Client: The target is the FKBP-type PPIase domain of Mycobacterium marinum trigger factor: GDFISIDLSAAVDGEDVPNAAAEGLSHEVGSGRLIAGLDDAVVGLSVDESRVFTAKLAAGDHAGRDAEVTVTVKSVKERELP

The starting antibody Fv, with chains H: and L: each numbered sequentially, is: VH: QVQLQESGAGLVKPSETLSLTCGVAGGSPSTHLWSWIRQPPGKGLEWIGEIFNEVYANYNPSLKSRVTISVDTSKSQFSLKLSSVTAADTAVYYCARFNILFSDGEDRDYWGQGTLVTVSS VL: DIQMTQSPSILSASVGDRVTITCRASQSIGYHLAWYQQKPGKAPTLVIYDEIPDLSGVPSRFSGTESGTEFTLTISSLQPDDFATYYCQQVTRDMRTFGQGTKLEIK

Backbone model:
């Protein structure tokens, strides 16, 4: 349920895929949104820690191929409730 | 402030491809989830699909065989192509950044103003 | 696919009324549902997202609740600006299906 800010990068066969990268992406942990495997990958990460997981790219020259996706947690904020 | 603007031909012939572009100001299309929605005149909203850079795309199953959404980060644009159109594809088309998640819970959806595309001979 | 069934299709009400609009998902979506308001000729605007109350720019008279697969948008005291068409949307990762809409009309 917490919101996190993350950076993503991706590589296919060791080569960066710049159009699959993102900085400062907001994500609600456990929401199941965006990339399969992302919620599992961020479990237990502290700020500035990273994890690599495998996901298939959805578009571009590498569509349908497995990529190594690196996620880095940049900040953690609690969900705002009344 | 993020601002979105749809552009493209307002008239498309049957069997041809509908093609629209959404210009994005005040934000990069590679950093958020970007969507296309349509609304036939006098009818309800229909989600077409969404894209997040090259990592993730998803489409309405009823349209999936005919639809492609793409992103051009160098031009701060994302696009919709819908092939083999019929009169049933006549609608107001909206581009949007849906409220997926935001750092302090204050962000809203951003929608373009909508553009009518008519499919007619 | 997840279908969203919204009711009623048309709701007539007066200023000051408490009104409810219901949306039912064909399968579990947790709390991942949004409510939108749309006025003629305008793009929809977000009213409720994932049960988050007090979204910026949204009057406090709007609230959402859920029980199982049934979701309710409540307007506690209807104002003139609230007459519009309302859509629910499930916002799970698989699809973002809209309900058919509820037109809220002045009685």
């Amino acid at each position: 349920g917490d919101f996190i800010s993350i950076d993503l990068s991706a590589a296919v066969d060791g080569e960066d895929v710049p159009n699959a990268a993102a900085e400062g992406l907001s994500h609600e942990v456990g929401s199941g949104r965006l990339i399969a495997g992302l919620d599992d990958a961020v479990v237990g990460l502290s700020v500035d820690e990273s994890r690599v997981f495998t996901a298939k790219l959805a578009a571009g020259d590498h569509a349908g191929r497995d990529a190594e996706v690196t996620v880095t947690v940049k900040s953690v904020k609690e969900r705002e409730l009344p | 402030q993020v601002q979105l603007q749809e552009s493209g031909a307002g008239l498309v012939k049957p069997s041809e491809t509908l093609s629209l572009t959404c210009g994005v100001a005040g934000g990069s299309p590679s950093t958020h989830l970007w969507s296309w929605i349509r609304q036939p005149p006098g009818k309800g909203l229909e989600w077409i699909g969404e894209i997040f850079n090259e990592v993730y795309a998803n489409y309405n199953p009823s349209l999936k065989s005919r639809v492609t959404i793409s992103v051009d980060t160098s031009k701060s644009q994302f696009s919709l192509k819908l092939s083999s159109v019929t009169a049933a594809d006549t609608a107001v088309y909206y581009c949007a950044r849906f409220n997926i998640l935001f750092s302090d819970g204050e962000d809203r959806d951003y929608w373009g103003q909508g553009t009518l595309v008519t499919v007619s001979s | 696919d997840i279908q969203m069934t919204q009711s009623p299709s048309i709701l007539s009400a007066s200023v000051g009324d408490r009104v409810t609009i219901t949306c039912r998902a064909s399968q579990s979506i947790g709390y991942h549902l949004a409510w939108y308001q749309q006025k003629p000729g305008k793009a929809p605007t977000l009213v409720i997202y994932d049960e988050i109350p007090d979204l910026s720019g949204v009057p406090s008279r709007f609230s959402g609740t859920e029980s199982g697969t049934e979701f309710t948008l409540t307007i506690s005291s209807l104002q003139p600006d609230d007459f519009a068409t309302y859509y629910c949307q499930q916002v799970t990762r698989d699809m973002r299906t809209f309900g058919q809409g509820t037109k809220l009309e002045i009685k």

Consultant: Every structure and outcome here is a prediction, with no measured affinity behind it.

Client: L:H32 hydrogen-bonds to target R33. What's H to N at position L:32 likely to do to binding?

Consultant: Likely diminish it. The mutant cannot be placed reliably on the target; perhaps asparagine is too short to replace the ring.

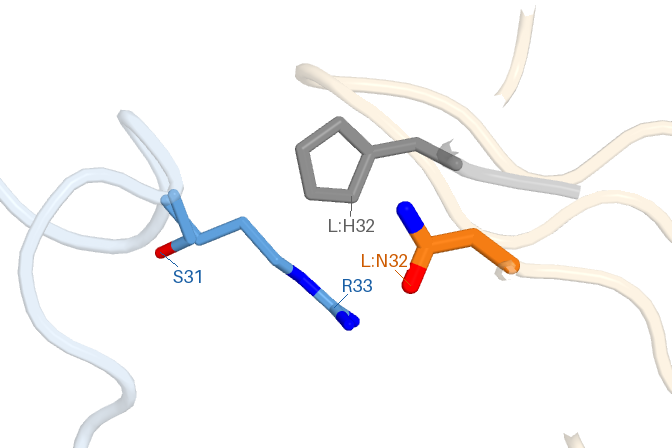
H to N at position L:32, old side chain gray and new orange, with target S31 and R33 in blue. These views use one predicted model apiece and draw its polar contacts as dashes; the description keeps to bonds found in a majority of the models.

Client: H:F102 grazes target S26. Characterise the effect of F to V at position H:102.

Consultant: Neutral: predicted binding is about the same, so the parent stays. Valine skims target F3 and S26, suggesting the ring contributes little in this pose.

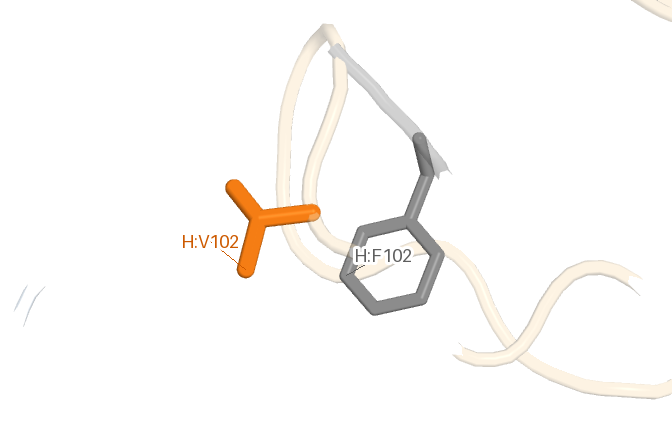
F to V at position H:102, with the parent overlaid on the mutant's pose.

Client: L:R93 rests against target G32 and R33. What's the binding outcome of R to S at position L:93?

Consultant: No meaningful shift is predicted, and arginine stays. Serine only brushes target G32, and L:H32 loses its hydrogen bond to target R33, so these contacts seem dispensable.

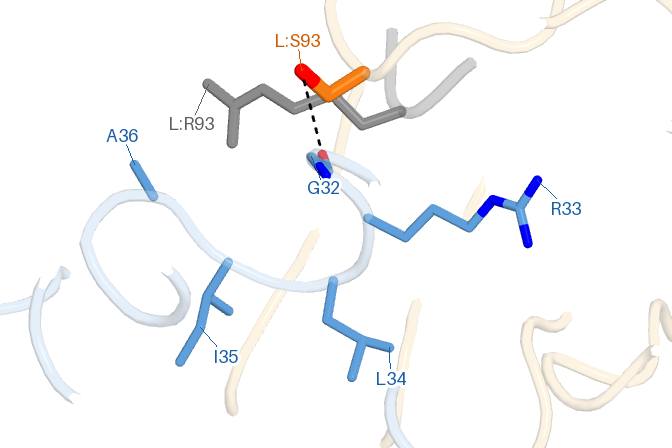
R to S at position L:93, near target G32 and R33.

Client: H:T31 lightly contacts target E23 and L25, and H:L33 grazes target L34. With T to Y at position H:31 and L to I at position H:33, does the mutant retain less affinity than the parent?

Consultant: Yes, it is predicted to retain less. No dependable pose emerges. Added bulk or branching may disturb the loop, but neither mutation can be singled out.

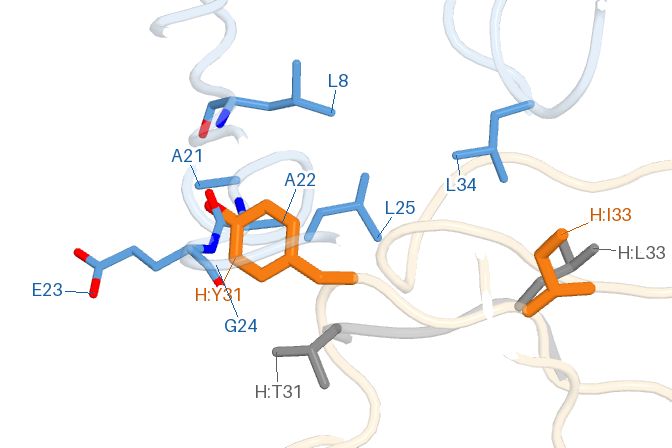
T to Y at position H:31 and L to I at position H:33, overlaid on the parent's pose near target E23, L25 and L34.

Client: H:E54 makes backbone hydrogen bonds with target N19, A58 and A59, while H:I100 leans on target R33. Would binding be better or worse after E to D at position H:54 and I to T at position H:100?

Consultant: Better, by prediction, and this becomes the parent. Aspartate keeps those backbone bonds; threonine skims target F3 and S26. Target R33 trades its salt bridge with L:D50 for one with H:E50. Either mutation could be responsible.

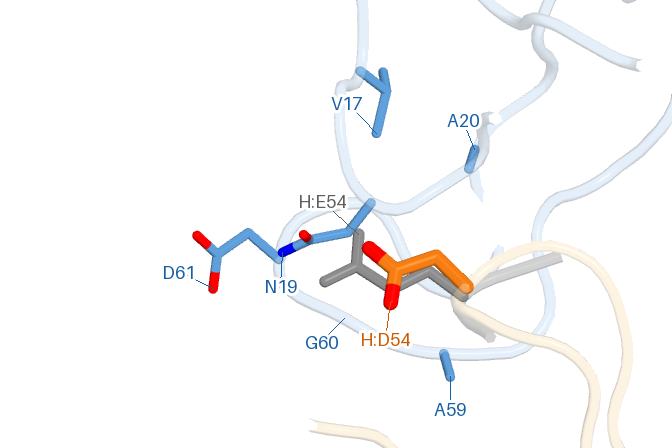
E to D at position H:54, among target N19, A20 and A59.

Client: L:H32 now hydrogen-bonds to target E28. What's H to E at position L:32 likely to do?

Consultant: Likely diminish binding in the model. Glutamate gains a salt bridge to target R79 but sits near the negative target E28, and H:D104 loses its bridge to target K77. Repulsion may outweigh the gain.

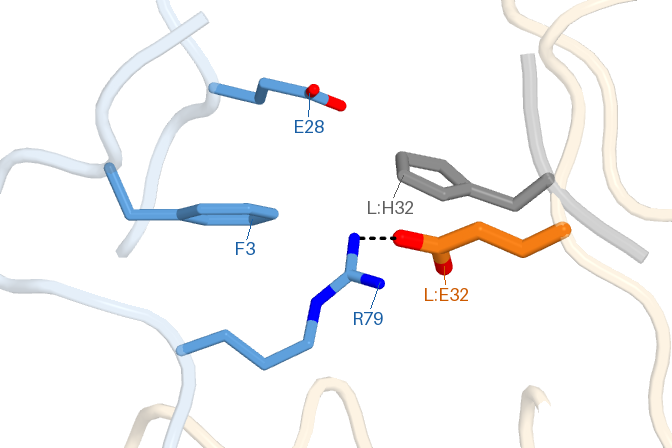
H to E at position L:32, with target F3, E28 and R79.

Client: H:N53 contacts target N19 and A20 and bonds to the A21 backbone; H:Y56 lies against target L34. Characterise N to T at position H:53 with Y to T at position H:56.

Consultant: Neutral: computed binding is essentially unaltered, and neither is kept. H:T53 loses its hydrogen bond while H:T56 gains one to the target L34 backbone, possibly an even trade.

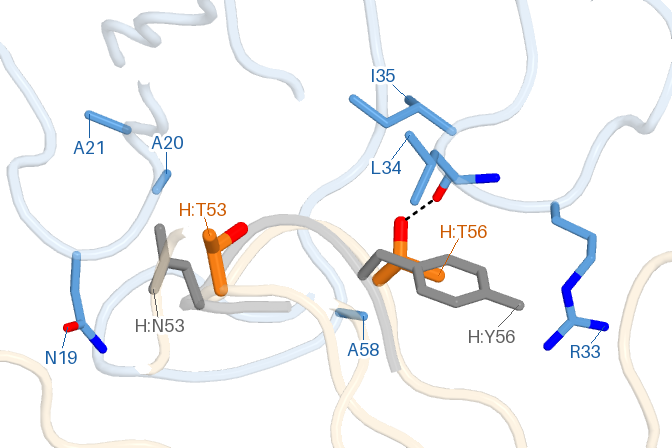
N to T at position H:53 and Y to T at position H:56, near target A20, A21 and L34.

Client: H:F52 sits against target A22 and L25. What's the outcome of F to N at position H:52?

Consultant: A predicted reduction in binding. Asparagine keeps only target L25, and a small polar group probably covers this nonpolar patch poorly.

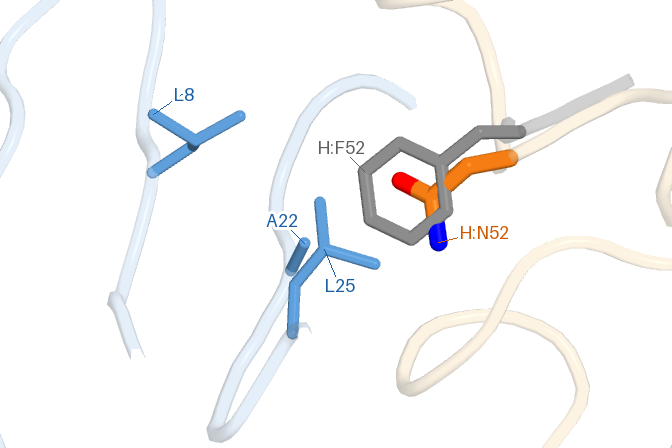
F to N at position H:52, beside target L8, A22 and L25.

Client: H:V55 touches target A20 and I35. Would the antibody bind better or worse after V to F at position H:55?

Consultant: Better, as modelled, making this the parent. The ring keeps those contacts and reaches target L8, A10, A21, L57 and V69, apparently filling a hydrophobic pocket that valine only enters.

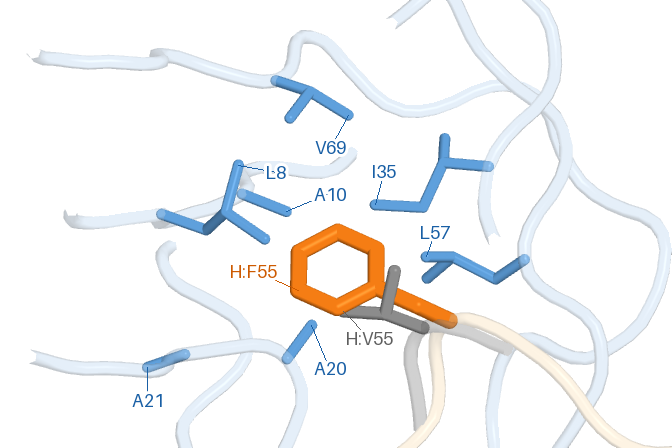
V to F at position H:55, among target L8, A10, I35, L57 and V69.

Client: Besides its backbone bonds, H:D54 nestles against target N19, A20 and A59. Does D to S at position H:54 leave less affinity than the parent has?

Consultant: Yes, less is expected. Serine preserves the backbone bonds and adds a hydrogen bond to target N19, but fits snugly only against A20. The lost packing may matter more.

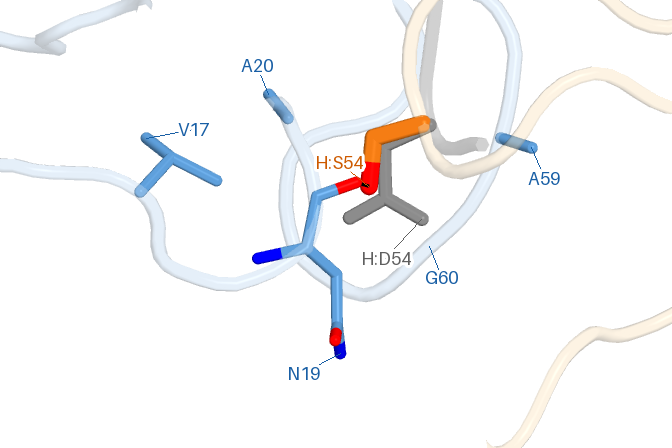
D to S at position H:54, near target N19, A20 and A59.

Client: H:N53 bonds to the target A21 backbone, and H:D54 to target N19, A58 and A59. Is binding better or worse after N to F at position H:53 with D to S at position H:54?

Consultant: Far worse, the prediction suggests. Phenylalanine lies against target N19 and A20 without the A21 bond, and serine loses the backbone pairing with N19. Serine alone costs less, so phenylalanine probably adds harm.

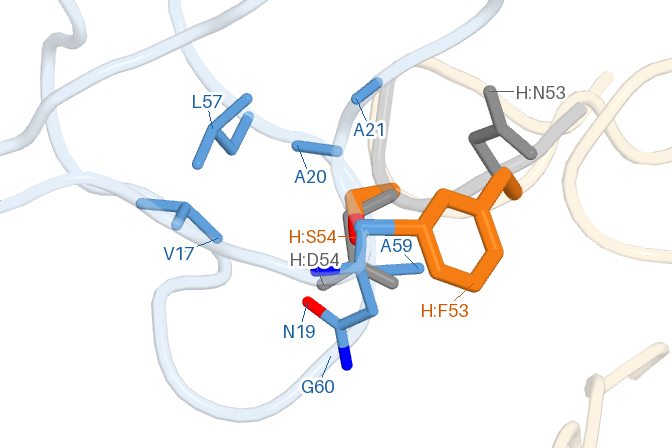
N to F at position H:53 and D to S at position H:54, by target N19, A20 and A21.

Client: H:F55 occupies the pocket around target I35 and L57. What's F to G at position H:55 likely to do?

Consultant: Likely diminish binding sharply, with no credible pose predicted. Glycine presumably empties the pocket and loosens the loop.

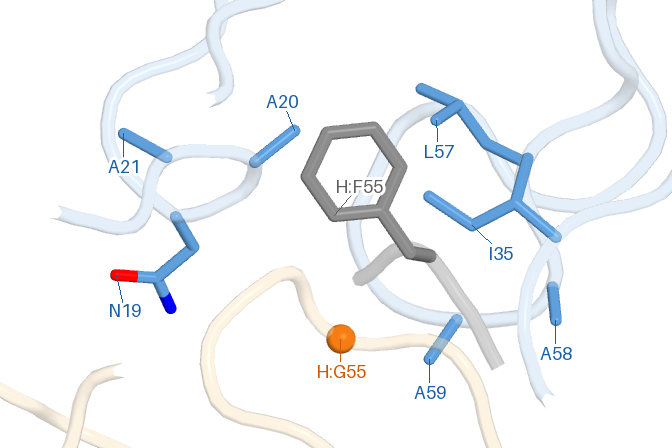
F to G at position H:55, overlaid on the parent's pose near target A20, I35 and L57.

Client: H:L33 rests on target L34. Characterise L to W at position H:33.

Consultant: Unfavourable: modelled binding suffers. Tryptophan also reaches target R33, but H:F52 loses target L8 and H:D54 loses target A20. Its bulk may displace the neighbouring CDR-H2 loop.

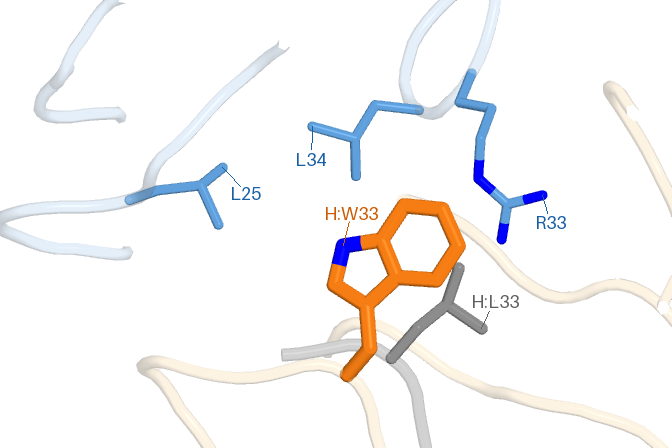
L to W at position H:33, with target L25, R33 and L34.

Client: H:F55 fills its pocket, while H:L101 brushes target E80. What's the outcome of F to E at position H:55 with L to Y at position H:101?

Consultant: A large predicted reduction, without a trustworthy pose. Burying a charge among hydrophobic residues is a plausible cause, though tyrosine's share is unknown.

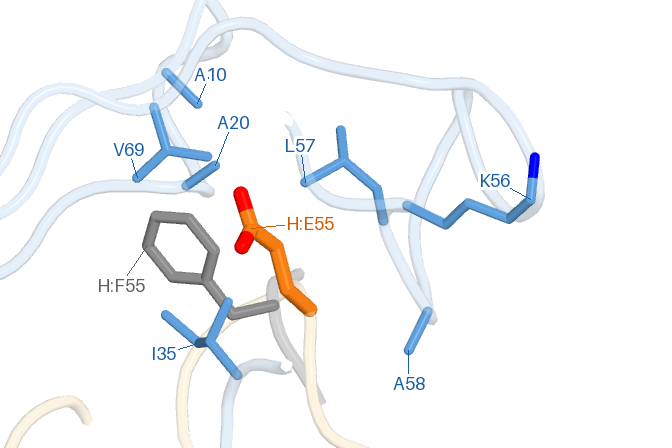
F to E at position H:55, overlaid on the parent's pose near target I35, L57 and V69.

Client: L:R93 contacts target G32 and makes a backbone hydrogen bond with target R33. With R to W at position L:93, does the mutant retain less affinity?

Consultant: No, it is predicted to hold more, and becomes the parent. Tryptophan only grazes target R33, which loses its salt bridge to H:E50, while H:T73 gains a backbone bond to target N19. These contacts don't readily explain the gain.

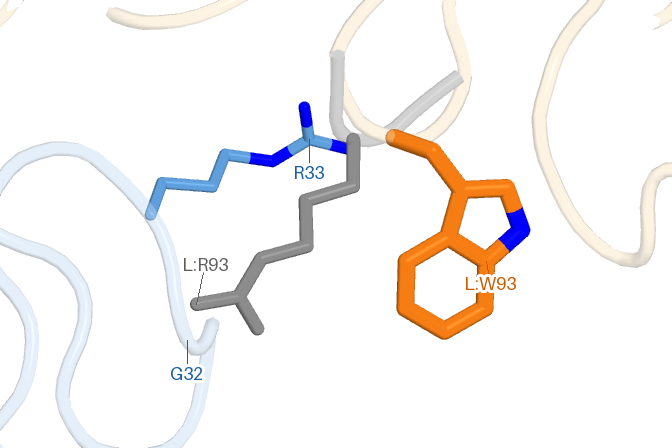
R to W at position L:93, beside target G32 and R33.

Client: H:S30 skims target A21 and A22, and H:D54 pairs with target N19, A58 and A59. Would binding be better or worse after S to I at position H:30 and D to H at position H:54?

Consultant: Far worse, by prediction. Isoleucine remains peripheral. Histidine keeps target A58 and A59 but loses N19, whose backbone bonds from H:V71 and H:T73 also vanish. Crowding is plausible, though neither mutation is isolated.

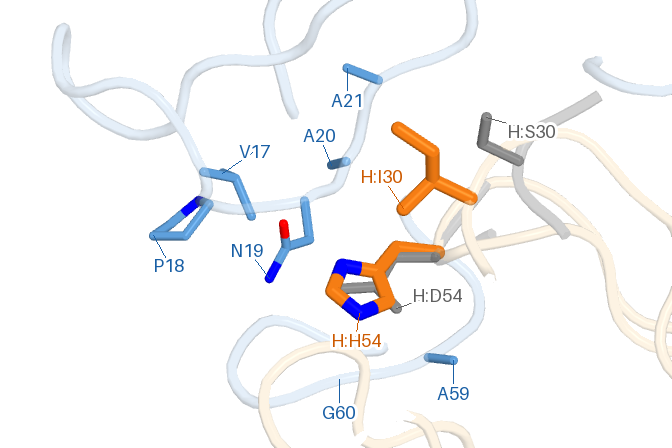
S to I at position H:30 and D to H at position H:54, near target N19, A21 and A59.

Client: Which design ranks highest overall?

Consultant: The one carrying E to D at position H:54, V to F at position H:55, I to T at position H:100 and R to W at position L:93. Its predicted binding is far better than the start's, with moderate confidence in the interface: VH: QVQLQESGAGLVKPSETLSLTCGVAGGSPSTHLWSWIRQPPGKGLEWIGEIFNDFYANYNPSLKSRVTISVDTSKSQFSLKLSSVTAADTAVYYCARFNTLFSDGEDRDYWGQGTLVTVSS VL: DIQMTQSPSILSASVGDRVTITCRASQSIGYHLAWYQQKPGKAPTLVIYDEIPDLSGVPSRFSGTESGTEFTLTISSLQPDDFATYYCQQVTWDMRTFGQGTKLEIK

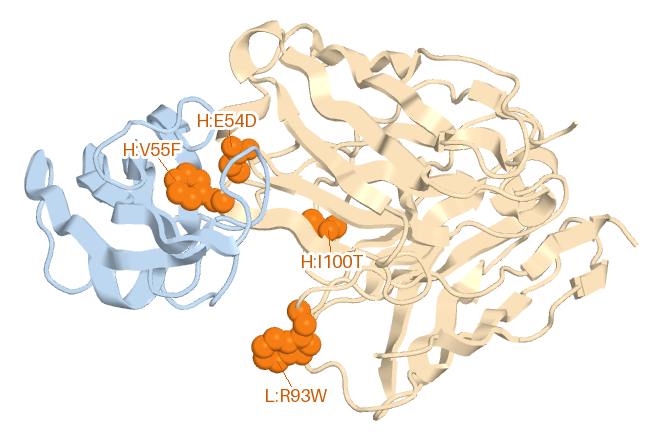
The final complex, target pale blue and binder pale orange, with side chains that differ from the start as orange spheres.

Client: What does this target want from a binder?

Consultant: The predictions favour an interface carried by CDR-H2. That means a large hydrophobic ring at H:55 for the pocket around target L8, I35, L57 and V69, and phenylalanine at H:52 against target L25 and L34. Beside them, they favour aspartate at H:54, its backbone paired with target N19, A58 and A59, and a small polar residue at H:53. Tryptophan is favoured at L:93, for unclear reasons. They argue against emptying the pocket, probably against charging it, and against bulk at H:33 or H:53 and asparagine or glutamate at L:32.